Mutating a minibinder against D,D-heptose 1,7-bisphosphate phosphatase

Our starting design is a 65-residue minibinder that lays two helices against a patch of helix and loop on bacterial D,D-heptose 1,7-bisphosphate phosphatase. Every structure here is predicted, and every verdict on binding is computed from those structures rather than measured.

Target sequence: MSSISSLELKEGWTLFLDRDGVINRRIPDGYVKSPGQFEFLPGVLEAIKIFTGIFDRIIIVTNQQGIGRGLMTSKELEEVHSSMKDSILKAGGKIDAIYYCPDLRQSGSFMRKPAVGMGLKARKDFPAIRFHKSIMAGDTFSDMLFGKRLGMVNALIGAETSEIKASGEIPDYLYPDLISFARDLPVR

Starting design: MELNKEFVEIALEKLIDLYFKMVEKEGGEANPEVKERFAKKIVRLDRAMDDDDVSFEDIINLLEN

The predicted pose of the binder on its target:
């Protein structure tokens, strides 16, 4: 696997990020339903600051079926995201857009990763996006397949899951955490 | 005939619009194979925006198939 530093990250590159397990700590058997339940993983604020200096756009794409399950509302999720963005801004980073899918896993929603609807929505909202000049950083099979279907570069954050291993899908890059990924990117 | 990148951009935007109109009309039960075919065309057009070796005929063939 060649180093990501061999990519020519010039103007026009977009970073797509998953939220749970990449930006914030997952809640076992639960969902982040309020700002008080949201905990940044170690190094994430610094990582996003680094990304802000490299990428033209930083976009979050997150499956949030807690809404479809009736366990939280869209308004509650938006409060979590507003608080998260404020913390990121205060740390010197930016998030250009957040896309979430409230639908149940079993719904067949085209907006739920690994379906590509959120990526297409981002391209509609940001016409300068080029998927082959995009990186998807995520921690699940759904993230890796989403990125692959869109023709993105895929960075797996964390360890390969049994689902990823069983599928035969290999990420382009693997990092133990988001800050390790950020520090391996070429400096502009 | 040189490939006009503005034409490819307009085609791409129209395909994305049609994709979401199709999904909205069918209420999320739209034929998965049709949705996937549209998404694949969109991705291939997106790549063509920066590929100097893609001809006008290549774009027409992509749109027709």
């Amino acid at each position: 696997m060649s180093s990501i530093s061999s990519l020519e990250l010039k103007e026009g590159w977009t970073l797509f990020l998953d939220r749970d397990g990449v930006i914030n700590r997952r809640i076992p058997d639960g969902y982040v339903k309020s700002p008080g339940q949201f905990e940044f993983l170690p190094g994430v604020l610094e990582a996003i600051k680094i990304f802000t200096g490299i990428f033209d756009r930083i976009i979050i794409v997150t499956n949030q079926q807690g809404i479809g399950r009736g366990l939280m509302t869209s308004k509650e999720l938006e409060e979590v995201h507003s608080s998260m963005k404020d913390s990121i801004l205060k740390a010197g980073g930016k998030i250009d857009a957040i896309y979430y899918c409230p639908d149940l896993r079993q719904s067949g929603s085209f907006m739920r990763k690994p379906a590509v609807g959120m990526g297409l929505k981002a391209r509609k909202d940001f016409p300068a996006i080029r998927f082959h000049k995009s990186i998807m950083a995520g921690d699940t099979f759904s993230d890796m397949l989403f990125g692959k279907r869109l023709g993105m570069v895929n960075a797996l954050i964390g360890a390969e899951t049994s689902e990823i291993k069983a599928s035969g899908e290999i990420p382009d890059y693997l990092y133990p955490d988001l800050i390790s990924f950020a520090r391996d990117l070429p400096v502009r | 005939m040189e490939l006009n990148k503005e034409f490819v951009e307009i085609a791409l935007e129209k395909l994305i619009d049609l994709y979401f109109k199709m999904v909205e009309k069918e209420g999320g039960e739209a034929n998965p194979e049709v949705k996937e075919r549209f998404a694949k065309k969109i991705v291939r057009l997106d790549r063509a925006m920066d590929d100097d070796d893609v001809s006008f005929e290549d774009i027409i063939n992509l749109l027709e198939n």

Residues numbered above 100 belong to the target, and the rest to the binder. On the binder's first helix, Y19, F20 and V23 cover the target's F110 and L120, while E9 and D17 form salt bridges with R123, R130 and K124. On the second, I42 and V43 rest on L120 and L150, and D46 and D50 meet the loop running from R130 to K133. Each mutant is compared with the parent sequence, the best design so far, and only an improvement is carried forward.

Problem: Should D50W be considered a gain-of-binding mutant?

Solution: No, it is predicted to lose binding. On the second helix, D50 hydrogen-bonds to the target's H132 and forms a salt bridge with K133. Tryptophan gives up both to lean on R130, apparently a poor exchange.

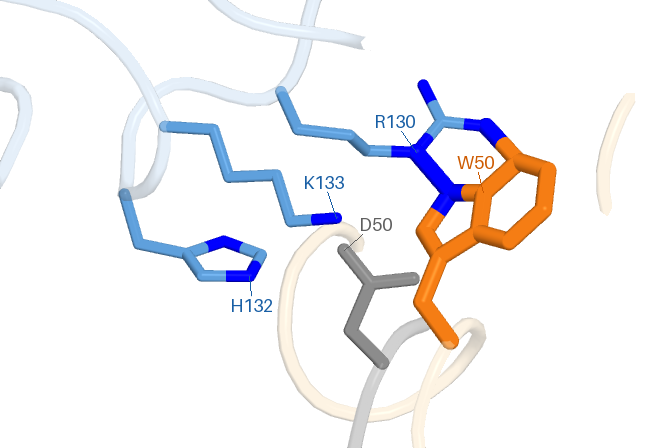
D50W beside R130, H132 and K133, with the old side chain gray, the new one orange and target residues blue. Dashes in these pictures mark polar contacts in a single prediction; the discussion ignores those that don't recur across predictions.

Problem: Would E24N tighten or loosen the grip on the target?

Solution: Likely neither, by prediction. E24, on the first helix, has no steady partner on the target, and asparagine only grazes F110, so little seems to be at stake.

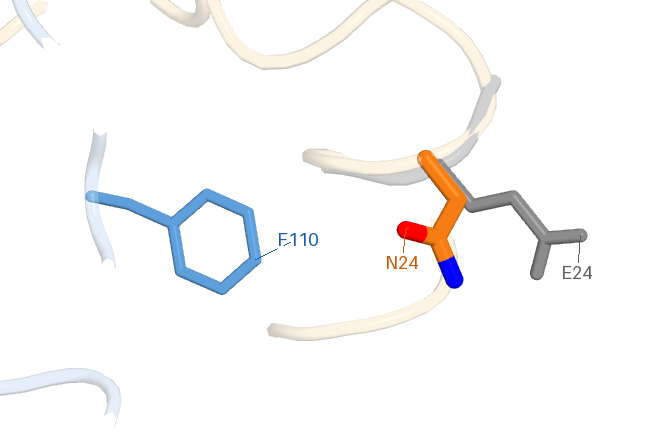
E24N near the target's F110.

Problem: Rate R47K as a modification to binding.

Solution: Most likely neutral, in the model. Arginine and lysine both reach from the second helix to lie against H132, and one long, positive side chain seems to serve as well as the other.

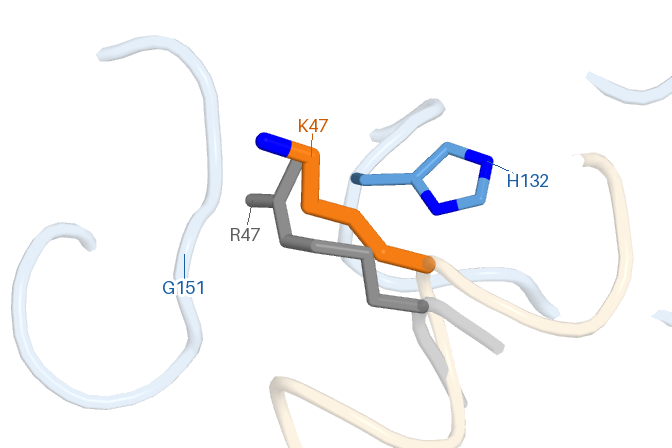
R47K with the target's H132 and G151.

Problem: Does F20Y count as a gain of binding?

Solution: No, predicted binding falls. F20, on the first helix, sits against L120 and K121. Tyrosine adds hydrogen bonds to the backbone of G117 and K121 but leaves L120, and the new bonds may not repay that lost hydrophobic contact.

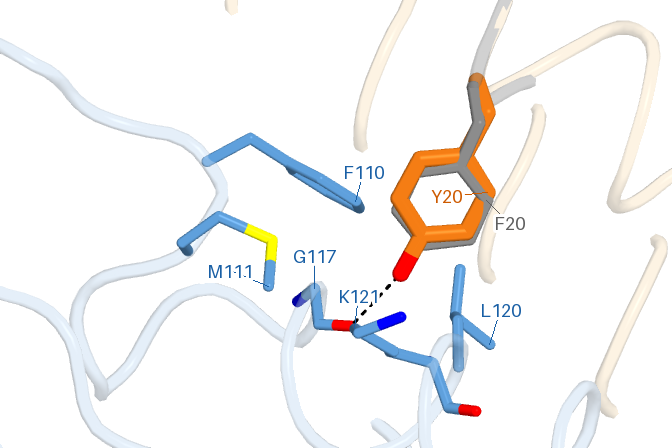
F20Y among the target's G117, L120 and K121.

Problem: Does L12F make the hold tighter or looser?

Solution: Probably neither, as computed. Phenylalanine keeps this first-helix position on R123 and also reaches F131. However, I16 parts from R123 and F20 from K121, which may cancel the gain.

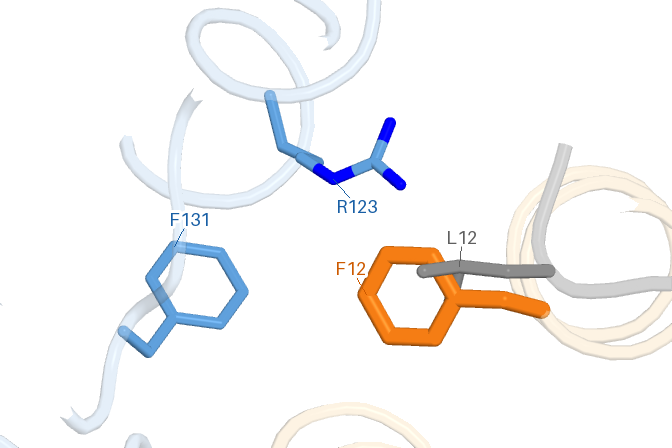
L12F beside the target's R123 and F131.

Problem: How would you rate D46W for binding?

Solution: Very harmful, the prediction says. From the second helix, D46 forms a salt bridge with R123, nestles against R130 and F131, and hydrogen-bonds to H132 and the F131 backbone. With tryptophan, the binder cannot be placed reliably. A bulky, uncharged ring presumably cannot sustain this polar network.

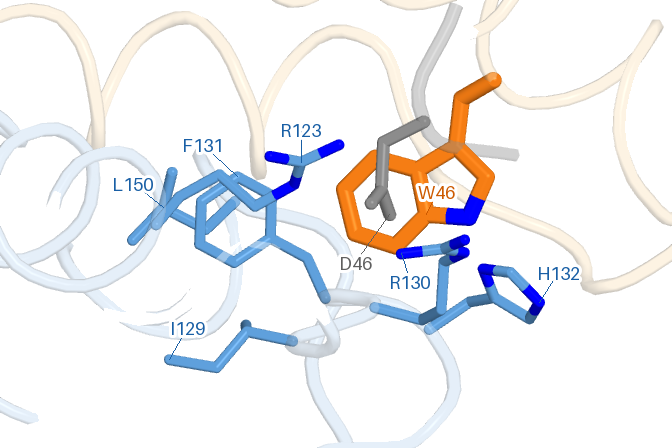
D46W laid onto the parent's pose, with the target's R123, R130, F131 and H132.

Problem: Is I16V a gain-of-binding mutation?

Solution: No, modelled binding weakens. I16, on the first helix, lies along R123, whereas valine, one carbon smaller, touches K124 instead. V23 also loses F110, suggesting that the helix sits less snugly.

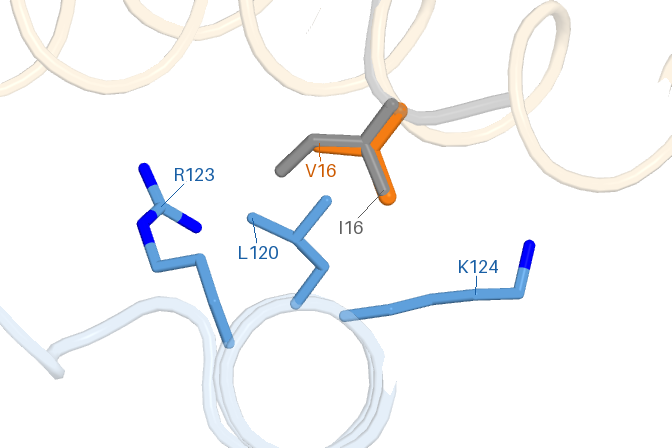
I16V with the target's L120, R123 and K124.

Problem: Would D50E firm up or relax the grip?

Solution: Likely neither, in the prediction. Glutamate drops the hydrogen bond to H132 but still touches that residue and keeps the K133 salt bridge. Set beside D50W, this suggests that the negative charge is what counts.

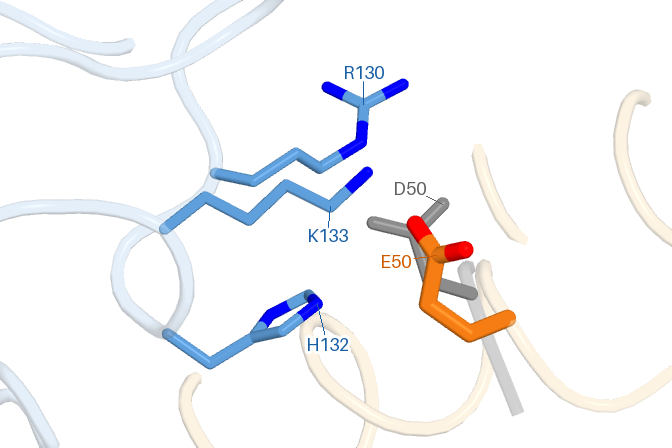
D50E near the target's R130, H132 and K133.

Problem: Rate the effect of F20W on binding.

Solution: Most likely harmful, as modelled. Tryptophan retains L120 and K121 and adds M111, G117 and K124, but E9 loses its salt bridge to R123 and V23 comes off F110. The larger ring may win its contacts at the expense of the rest of the helix.

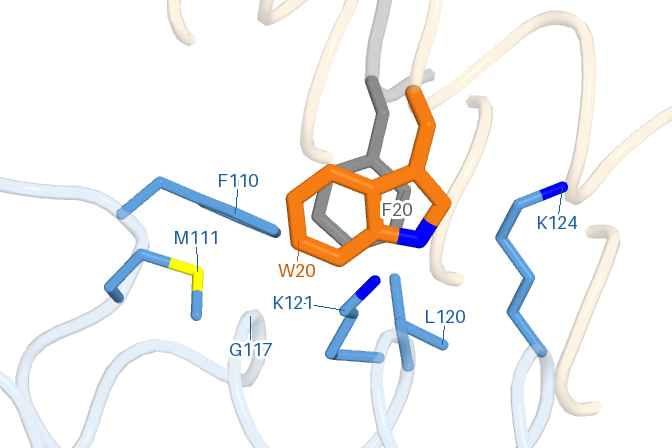
F20W amid the target's M111, G117, L120, K121 and K124.

Problem: Should we call D46S a gain-of-binding mutant?

Solution: No, the predicted loss is large, and no dependable binding arrangement emerges. Serine is small and polar, so bulk alone cannot explain this position's sensitivity. The loop probably needs aspartate's carboxylate.

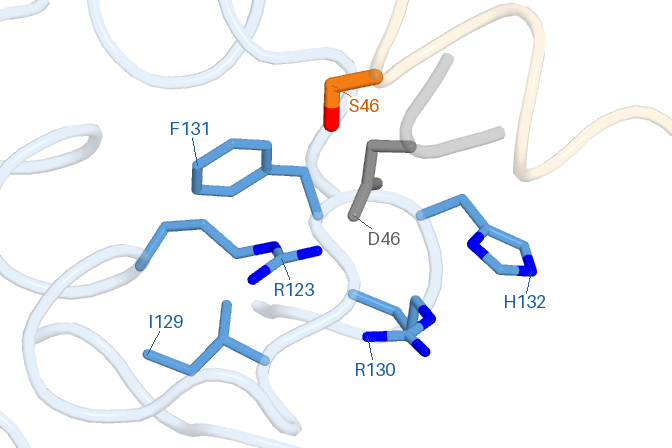
D46S with the target's R123, R130, F131 and H132.

Problem: Would D46H tighten or loosen the hold?

Solution: Loosen it greatly, by prediction, leaving the binder's position uncertain. Histidine can form hydrogen bonds, but it lacks the negative charge and compact shape that seem to fit aspartate to the F131 backbone.

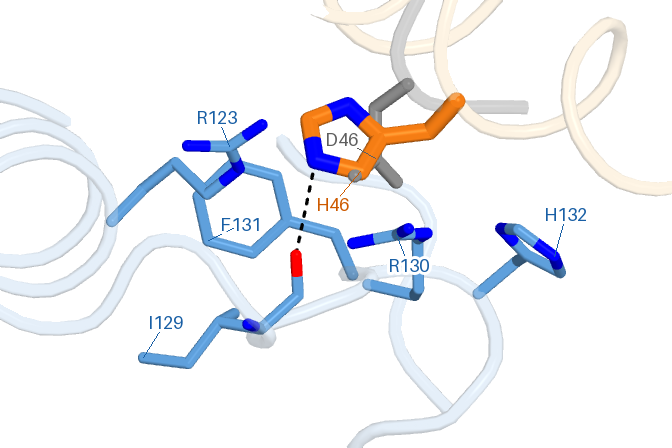
D46H alongside the target's R123 and I129 to H132.

Problem: How does E26H rate as a change to binding?

Solution: Most likely beneficial, as computed, and it joins the parent sequence. Neither side chain at this first-helix position steadily touches the target. Elsewhere, I16 gains L120, while Y19 meets V116 and hydrogen-bonds to the F110 backbone. The effect appears indirect, and the contacts do not reveal its cause.

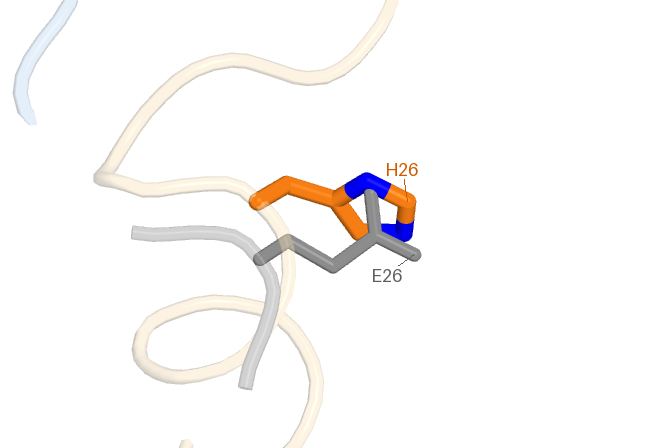
E26H, with no target residue close enough to draw.

Problem: Does I42G qualify as a gain of binding?

Solution: No, predicted binding drops far below that of the E26H parent, with no trustworthy placement on the target. I42 fills the space against L120 and F131. Glycine removes that hydrophobic side chain and may also destabilize the second helix.

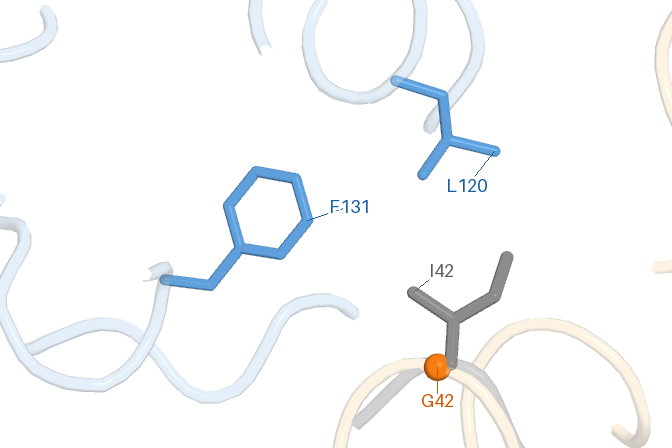
I42G beside the target's L120 and F131.

Problem: Would D50I strengthen or weaken the grip?

Solution: Weaken it, in the model. Isoleucine stays against H132 but can make neither aspartate's hydrogen bond to it nor the K133 salt bridge. This again points to a preference for an acid.

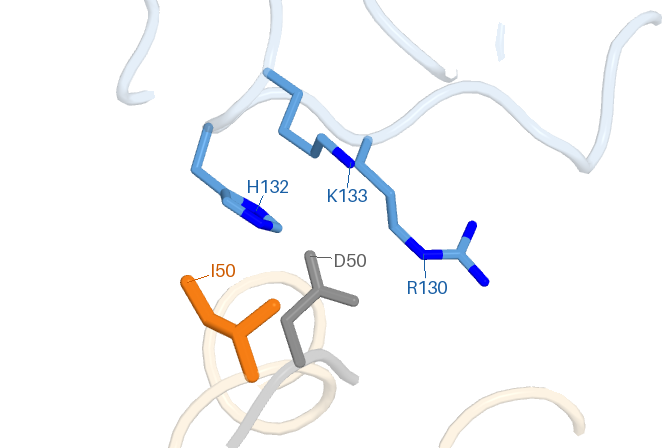
D50I with the target's R130, H132 and K133.

Problem: Rate D46L as a modification to binding.

Solution: Severely harmful, as predicted. In the current parent, D46 lies against R130 and F131 and hydrogen-bonds to the backbone of F131 and H132. Leucine branches similarly but cannot accept those bonds, a likely reason that no convincing complex appears.

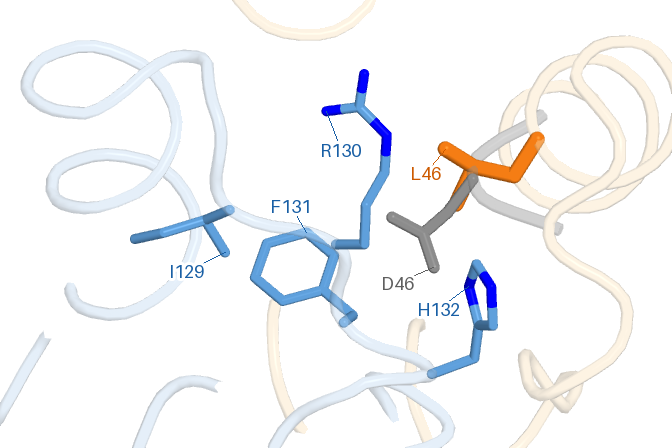
D46L laid onto the parent's pose, with the target's I129 to H132.

Problem: Should A39E be considered a gain-of-binding mutant?

Solution: Yes, the predicted gain is large, and it joins E26H in the parent sequence. A39, on the second helix, only brushes R149, whereas glutamate settles against both V116 and R149. I16 and F20 also gain K124, and F20 trades M111 for F110, although Y19 loses G117 and its hydrogen bond to F110. Longer reach probably helps, as may a negative charge near arginine, though no salt bridge is seen.

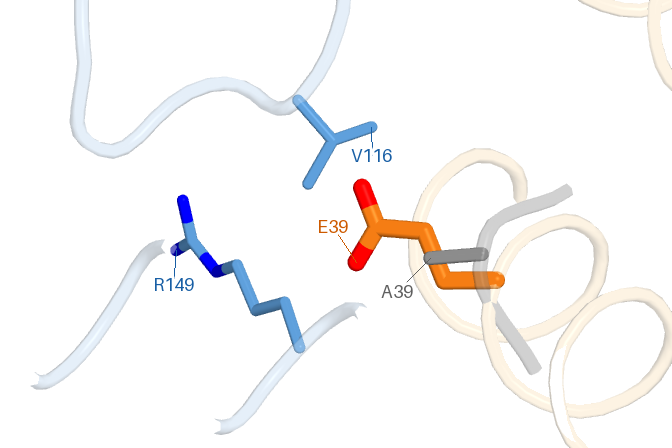
A39E with the target's V116 and R149.

Problem: Would V23M tighten or loosen the grip on the target?

Solution: Loosen it, the prediction says. Both side chains touch F110 from the first helix, but with methionine, Y19 loses F110, E39 loses R149 and I42 loses F131. A new contact between E24 and F110 and a salt bridge from D50 to R130 apparently fail to compensate. The longer side chain may nudge the binder out of its seat.

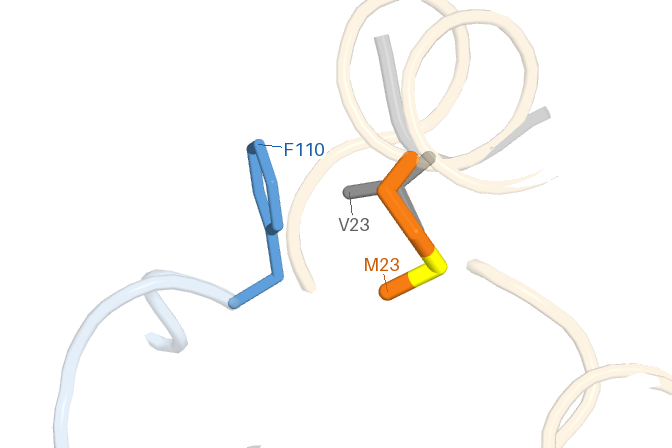
V23M beside the target's F110.

The best design is therefore E26H/A39E, which has a confidently modelled interface and is predicted to bind far better than the start.

Final sequence: MELNKEFVEIALEKLIDLYFKMVEKHGGEANPEVKERFEKKIVRLDRAMDDDDVSFEDIINLLEN

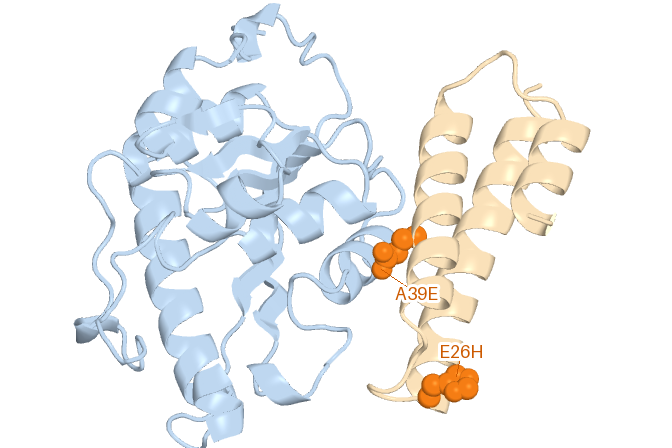
The whole final complex, with the target pale blue, the binder pale orange, and its H26 and E39 side chains as orange spheres.

What, then, does this target want? The predictions favor aspartate at binder position 46, bonded to the target's backbone at F131 and H132, and a hydrophobic side chain such as isoleucine at 42, against L120 and F131. They favor glutamate at 39 to reach V116 and R149, and either acid at 50 to pair with K133. Along the first helix they prefer I16, F20 and V23 over the surface around F110 and L120, with histidine at 26 seeming to help indirectly. Positions 12, 24 and 47 each tolerate the one mutation tried.

The predictions weigh most heavily against replacing D46 or putting glycine at 42. They also disfavor removing the charge at 50, shortening 16, and enlarging 20 or 23, where added contacts come at the cost of existing ones.